Target, an immunity protein 40 domain-containing protein from Stenotrophomonas: MNVVQYVWSEQIDSMLREGEFLEMLGVRNWALDRVGALDAVERLSCERIAVAGGDVYKRENGRLETTYDNWYCNRNDGEQMSEYIERSVDIARNYISKYPGSDSIVFFSLVPVAQ

Starting design, a 72-residue minibinder: MTLEELKEAAKEAGGDPEKIKVLYKPFEKSDLSDEEKKEFIESIVNEGFYSEKFQKLIPLSAYYTYKFLNNQ

This is the structural model for those sequences.
Amino acid sequence: MNVVQYVWSEQIDSMLREGEFLEMLGVRNWALDRVGALDAVERLSCERIAVAGGDVYKRENGRLETTYDNWYCNRNDGEQMSEYIERSVDIARNYISKYPGSDSIVFFSLVPVAQ
Amino acid sequence: MTLEELKEAAKEAGGDPEKIKVLYKPFEKSDLSDEEKKEFIESIVNEGFYSEKFQKLIPLSAYYTYKFLNNQ
């Protein structure tokens, strides 16, 4: 019997997979519109999952293309996990909220901290 | 850089040429020189970190997909 293959985990994938899967770009992740990405950030926060960063894509001629704009948020030396979760979520929320562009054109992928 | 050259670079660095394939399309779409691609492959295989040097070169998700596959 075949085991279902996840990108991150059953839990995390369930929060992200309503987005558009990025297979065509060679990326095993989902791109969410701004509203969906902000919702996913809050759901990750509720589950105590830090956000290591994310990528920005833009829809061009009906297809998503990478902008190569991204952010990342590494855990600081000596930072408690609870502090890292809160800081990384805040950074992600602010980045996604403030990124310029129409909500119909800009999309975001999220990189959760596995385990 | 061709797919076969990417695989050879990964193999020379001590990595898995079949797992490195997930980086091919991101590298193909980037403005990286062949030397920069080789340097990045060696960094990923041996150090496994994402830095400001590479931030604008490939998507963060592509790096983490590779990293996740190598840690499974």

The site combines a patch of strands, including target G53, G54, D55, N70, Y72 and V111, with nearby loops bearing W8, G26, R28, Y68 and D69. The binder meets it with helix 2, helix 4 and the loop preceding helix 4. All structures and binding outcomes here come from computation, not measurement.

The first variant, K56→R, is predicted to diminish binding. In the starting design, this binder loop lysine forms a salt bridge with target D69. Arginine keeps the positive charge, but the variant cannot be placed reliably on the target, so its contacts offer no explanation.

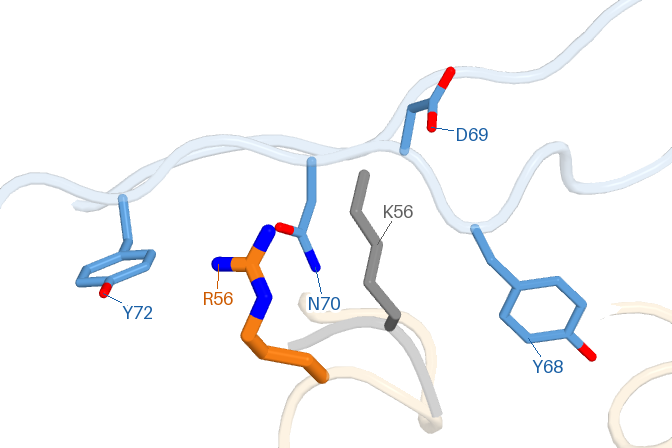
K56→R near target Y68, D69, N70 and Y72, with the old side chain in gray, the new one in orange and target residues in blue. Each close-up shows one of several predicted models, with close polar atoms joined by dashes; a bond that most other predictions lack is treated as absent in the text.

With S61→V in binder helix 4, predicted binding is weaker. The serine hydrogen-bonds to target N29, D55 and S109. The variant's position is uncertain, but valine has no hydroxyl and would probably leave these polar partners unsatisfied.

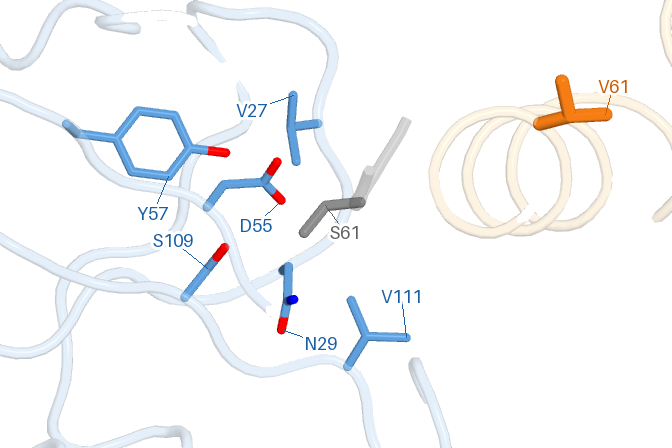
S61→V, overlaid on the earlier pose, near target N29, D55 and S109.

Combining P26→L, Q55→R, K56→E and L60→W decreases predicted affinity. Binder P26 is peripheral, but Q55 hydrogen-bonds to target N70, and L60 lies against G53, G54, Y72 and V111. No dependable model of the complex emerges. Tryptophan might crowd the leucine's space, and glutamate might repel target D69.

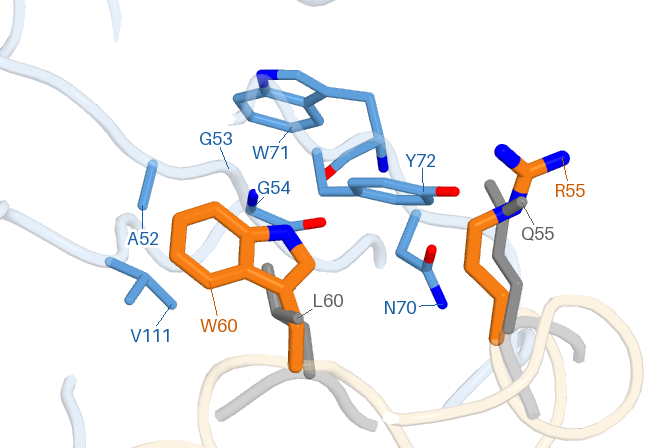
L60→W and Q55→R, overlaid on the earlier pose, near target G53, N70, Y72 and V111.

For K25→M, E52→N, I58→V and L60→I together, predicted binding is weaker. Binder K25, in helix 2, hydrogen-bonds to the backbone of target M24, which a methionine side chain cannot do, while E52 and I58 only graze the target. The binding mode is unresolved, and no single swap can be blamed.

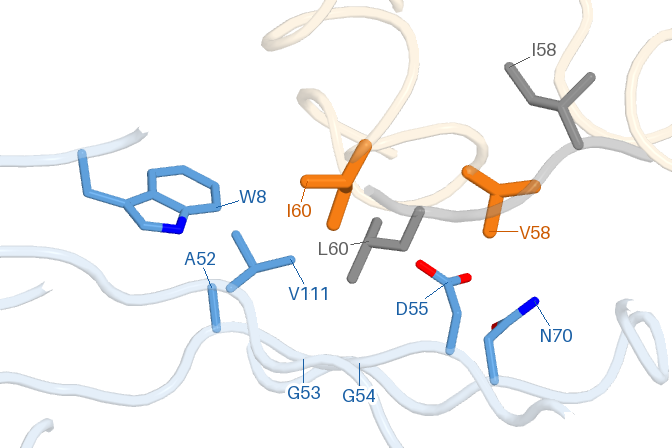
L60→I and I58→V near target G53, G54, D55 and V111.

The set V22→Y, E52→M, P59→N and T65→Q is predicted to diminish binding. Binder P59 rests against target Y68 and T65 against R28, with the other positions at the margins. Losing the proline could loosen the approach to helix 4, though the model is too uncertain to show this.

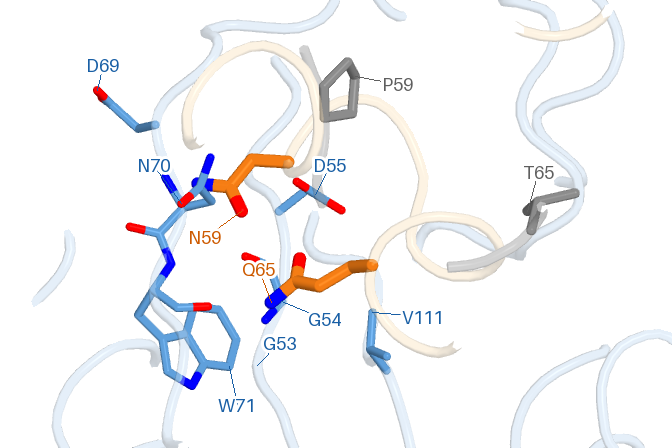
P59→N and T65→Q, overlaid on the earlier pose, with target D55, D69, N70 and V111.

Predicted affinity decreases with V22→F, E52→L, I58→L and L60→D. Of the original binder residues, only L60 makes substantial contact. The variant has no trustworthy placement, but aspartate would bring a negative charge into a largely nonpolar spot beside target D55, a plausible cost.

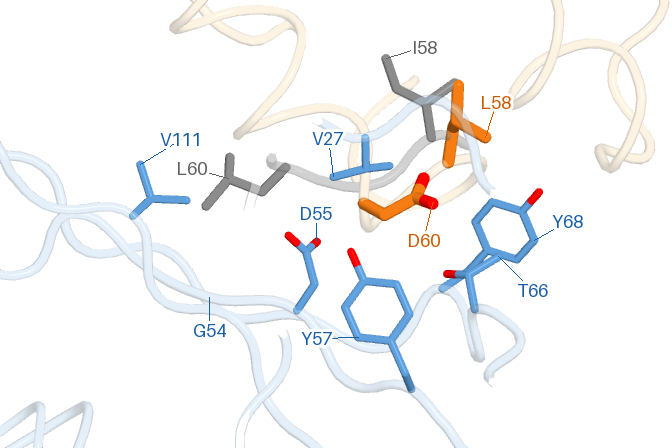
L60→D and I58→L, overlaid on the earlier pose, with target G54, D55, Y68 and V111.

A62→F in helix 4 leaves predicted binding about the same. The alanine makes no consistent contact, whereas phenylalanine reaches target V27. Binder T65 also gains V27 and K29 gains target Y68, but K25 leaves G26 and K56 loses its salt bridge to D69. These changes may offset each other, and the starting design remains the best so far.

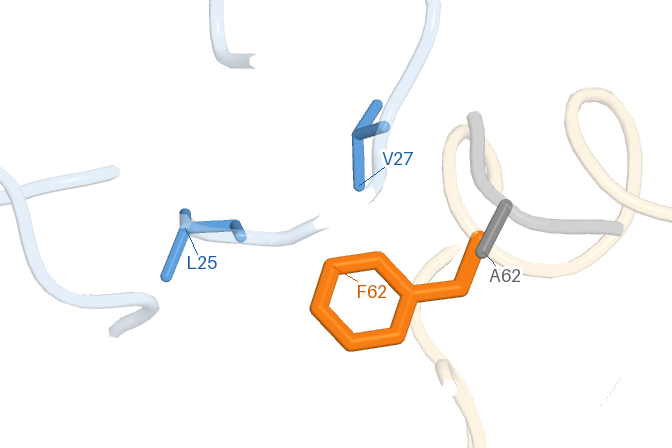
A62→F beside target L25 and V27.

T65→N, also in helix 4, is predicted to boost binding. Threonine simply rests against target R28. Asparagine keeps that contact and adds a hydrogen bond to the R28 backbone, probably because its amide reaches farther than the threonine hydroxyl. This variant becomes the best design so far, and N65 is carried forward.

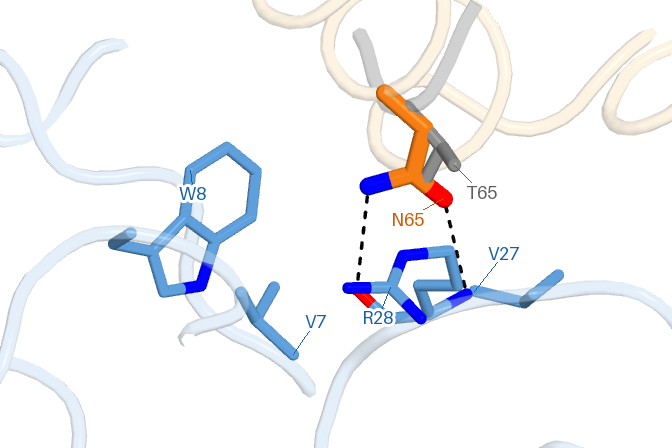
T65→N near target V7, W8, V27 and R28.

On that background, K29→V, L60→V and N65→D make predicted binding much weaker, with no reliable placement. Binder K29 only brushes target Y68. Valine at 60 may be too short to span target G53, Y72 and V111, and aspartate at 65 lacks the amide hydrogens that asparagine can offer a backbone carbonyl.

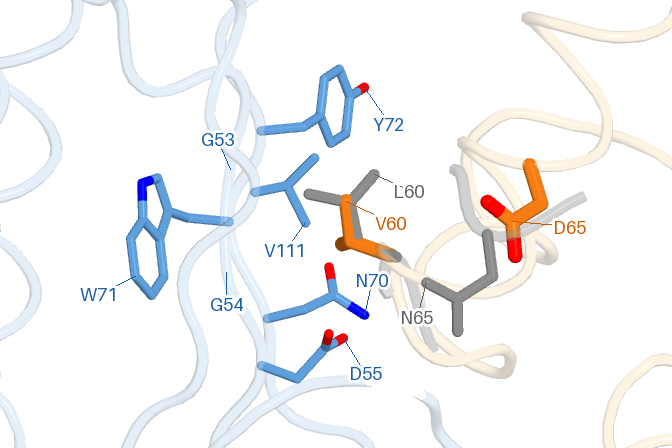
L60→V and N65→D with target G53, D55, Y72 and V111.

L60→R alone sharply decreases predicted affinity. The binder leucine covers target G53, Y72 and V111 while its backbone hydrogen-bonds to D55. The arginine variant settles into no convincing arrangement, suggesting that a long, charged side chain suits this patch poorly, even with an aspartate nearby.

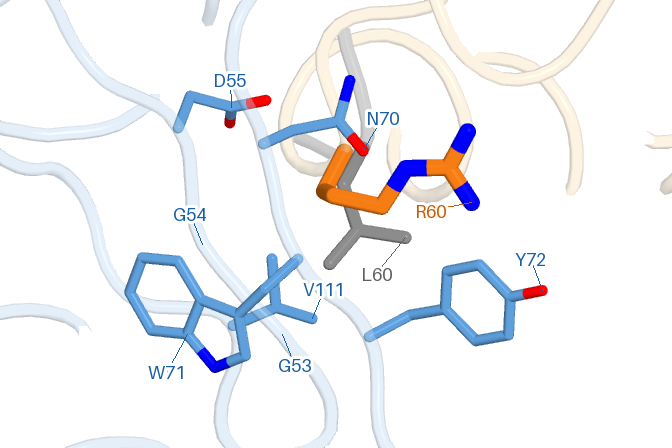
L60→R near target G53, D55, Y72 and V111.

Together, P26→K, F49→I, Q55→K and I58→V are predicted to diminish binding greatly. Binder F49 contacts target N74, and Q55 lies against Y72 while hydrogen-bonding to the side chain and backbone of N70. Lysine cannot both donate and accept hydrogen bonds as an amide does. That may matter, but the complex is poorly defined and the swaps are not separated.

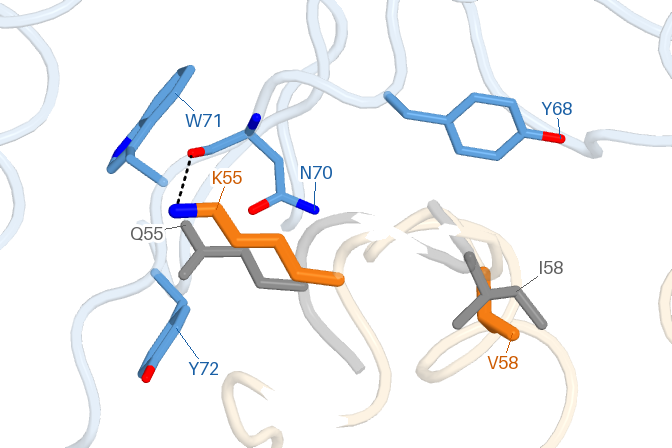
Q55→K and I58→V near target Y68, N70, W71 and Y72.

With K29→L, F49→K and F68→Y, predicted binding is stronger. In binder helix 2, L29 finds a nonpolar partner in target L25, where the lysine only skimmed target Y68. In the loop, K49 keeps the contact with target N74, and in helix 4 the new tyrosine stays against target W8. Binder P59 also gains V27. The added nonpolar contact may explain the improvement, though no swap is isolated. All three are kept in the new best design so far.

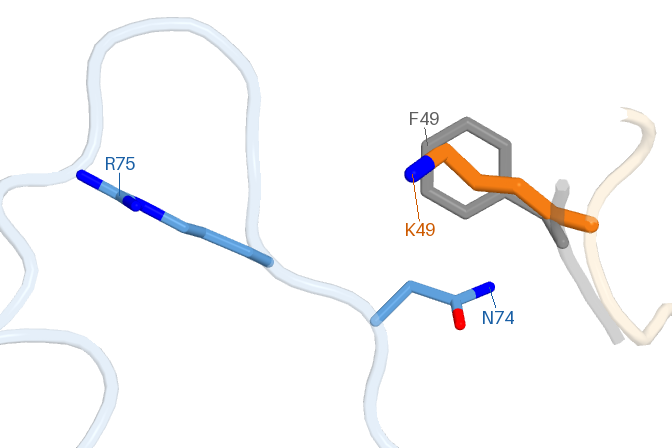
F49→K beside target N74 and R75.

Predicted affinity decreases steeply for L57→I, L60→I and Y64→A. Binder position 57 stays marginal, and I60 retains the leucine's contacts while adding target G54. The clearest loss is at binder 64 in helix 4, where tyrosine spans target W8, A52 and V111 but alanine reaches only W8. Binder P59 also loses V27, while Q55 gains a backbone hydrogen bond to N70. A gap left by the missing ring is a likely contributor.

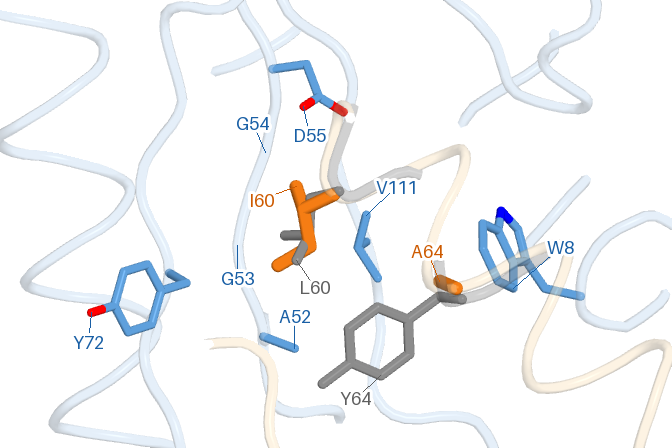
L60→I and Y64→A near target W8, A52, Y72 and V111.

The combination P26→A, S33→T, Y50→F and Y63→F is predicted to boost binding greatly. Binder F50 keeps the tyrosine's contact with target Y72 and its backbone hydrogen bond to N74, but gives up the hydrogen bond to N70. Binder A26 touches target G26 less than proline does, positions 33 and 63 stay off the target, and S61 gains contact with V27. These contacts do not account for so large a gain, which might arise within the binder's own fold. This is now the best design so far, with all four swaps retained.

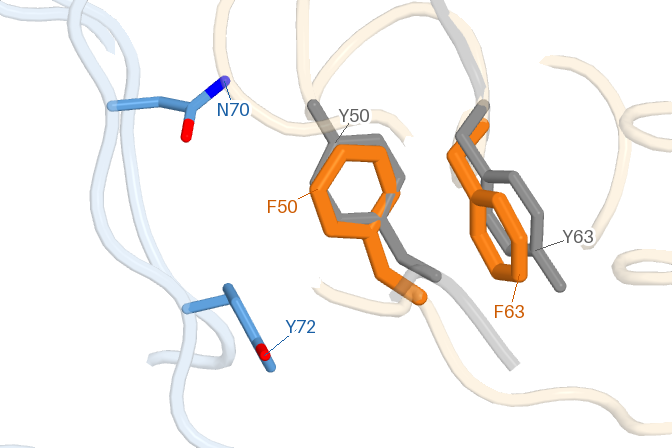
Y50→F and Y63→F with target N70 and Y72.

A62→E makes predicted binding far weaker. The binder alanine sits lightly against target V27, and glutamate instead hydrogen-bonds to the R28 backbone. Binder K25 and Q55 also gain hydrogen bonds, but S61 loses its V27 contact and its bond to S109, and N65 no longer lies against R28. Since phenylalanine is tolerated here on the starting background, size alone seems an unlikely cause. Accommodating the carboxylate may disturb the neighboring helix 4 contacts.

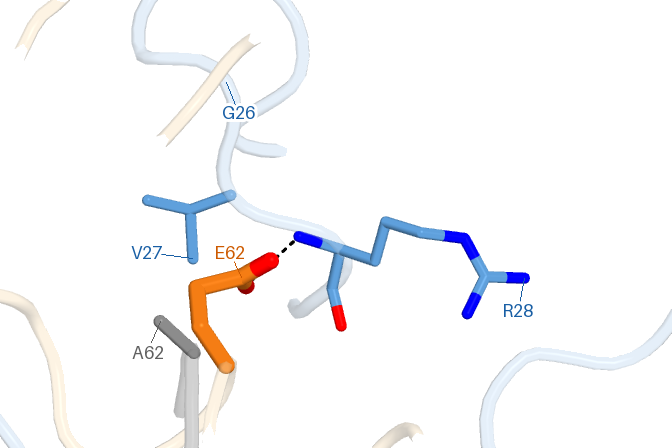
A62→E beside target G26, V27 and R28.

K56→R, L57→N and L60→P together cause a large decrease in predicted affinity. Binder R56 keeps the salt bridge to target D69 and adds contact with Y68, while N57 is out of touch with the target. Proline at 60 meets target G53, D55, N70 and Y72 but loses V111 and, having no amide hydrogen, the backbone bond to D55. Binder Q55 and I58 gain backbone hydrogen bonds, but V22 leaves target R28, and K49 loses both N74 and a salt bridge to D77 present in the best design so far. The proline is a plausible, unconfirmed cause.

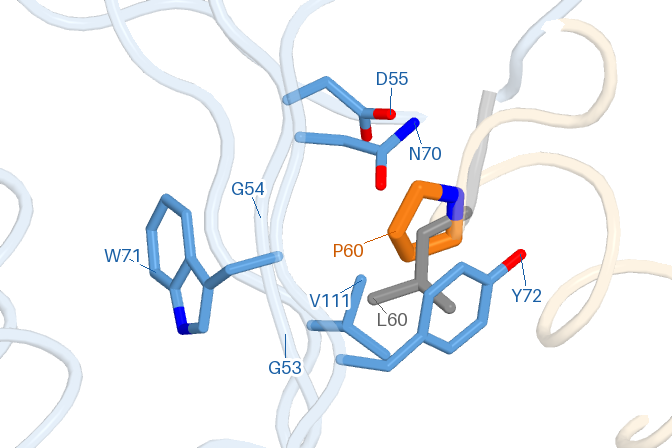
L60→P near target G53, D55, N70, Y72 and V111.

Predicted binding is much weaker with L29→A, F50→Y, K56→A and L60→H. Binder A29 loses the leucine's contact with target L25 and its backbone bond to target Y68, and A56 cannot pair with D69. The binder's V22 contact with R28, K49 salt bridge to D77 and E52 backbone bond to Y72 also disappear. Binder Y50 regains its hydrogen bond to N70, and H60 keeps the leucine's partners while adding A52 and a bond to the W71 backbone. These additions apparently do not make up for the losses, or for a more polar residue at 60.

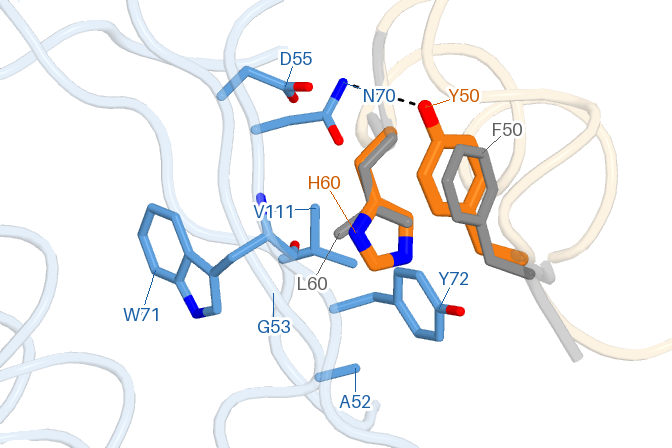
L60→H and F50→Y near target A52, N70, W71 and Y72.

The swaps E52→D, P59→K, A62→D and Y68→L are predicted to diminish binding markedly. Binder D52 adds contact and a hydrogen bond with target Y72, and K59 extends beyond the proline's partners to D55 and Y57. Binder L68 still meets W8 but lacks the hydrogen bond that the tyrosine makes to the P112 backbone in the best design so far. Binder D62 only skims the target, and S61 loses V27, as it does with glutamate at 62. The acidic residue, the lost hydroxyl or a more flexible loop could each contribute.

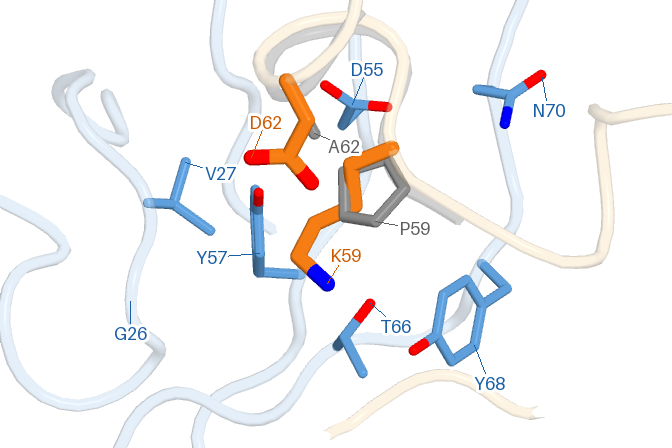
P59→K and A62→D near target G26, V27, D55, Y57 and Y68.

The best design overall carries P26→A, K29→L, S33→T, F49→K, Y50→F, Y63→F, T65→N and F68→Y. Its predicted binding is much stronger than that of the starting design, and its interface is modelled with confidence.

Final design: MTLEELKEAAKEAGGDPEKIKVLYKAFELSDLTDEEKKEFIESIVNEGKFSEKFQKLIPLSAFYNYKYLNNQ

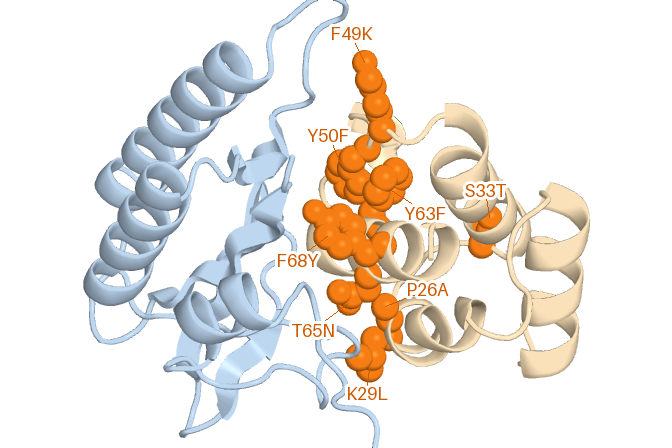
The whole final complex, with the target in pale blue, the binder in pale orange and side chains that differ from the start as orange spheres.

For this target, the predictions favor an interface centered on binder helix 4. They favor leucine at 60, covering target G53, Y72 and V111 with its backbone bonded to D55, and serine at 61, offering a small hydroxyl to N29, D55 and S109. Position 65 prefers asparagine to threonine, with an amide that reaches the R28 backbone. Tyrosines at 64 and 68 flank target W8, the first also covering A52 and V111 and the second bonding to P112.

In the binder loop, the favored design has lysines at 49 and 56 facing target D77 and D69, phenylalanine at 50 against Y72, glutamine at 55 bonded to N70, and proline at 59 against V27 and Y68. Helix 2 contributes leucine at 29 against target L25. Apart from the lysine at 56, these choices, like the tyrosines, are supported only by combined swaps.

The predictions argue against arginine at binder 56 or 60, valine at 61 and an acidic residue at 62. Every variant that replaces L60 fares worse, although most carry other swaps too. Extra hydrogen bonds are not enough in themselves, since several variants that add them while disturbing existing contacts have much weaker predicted binding.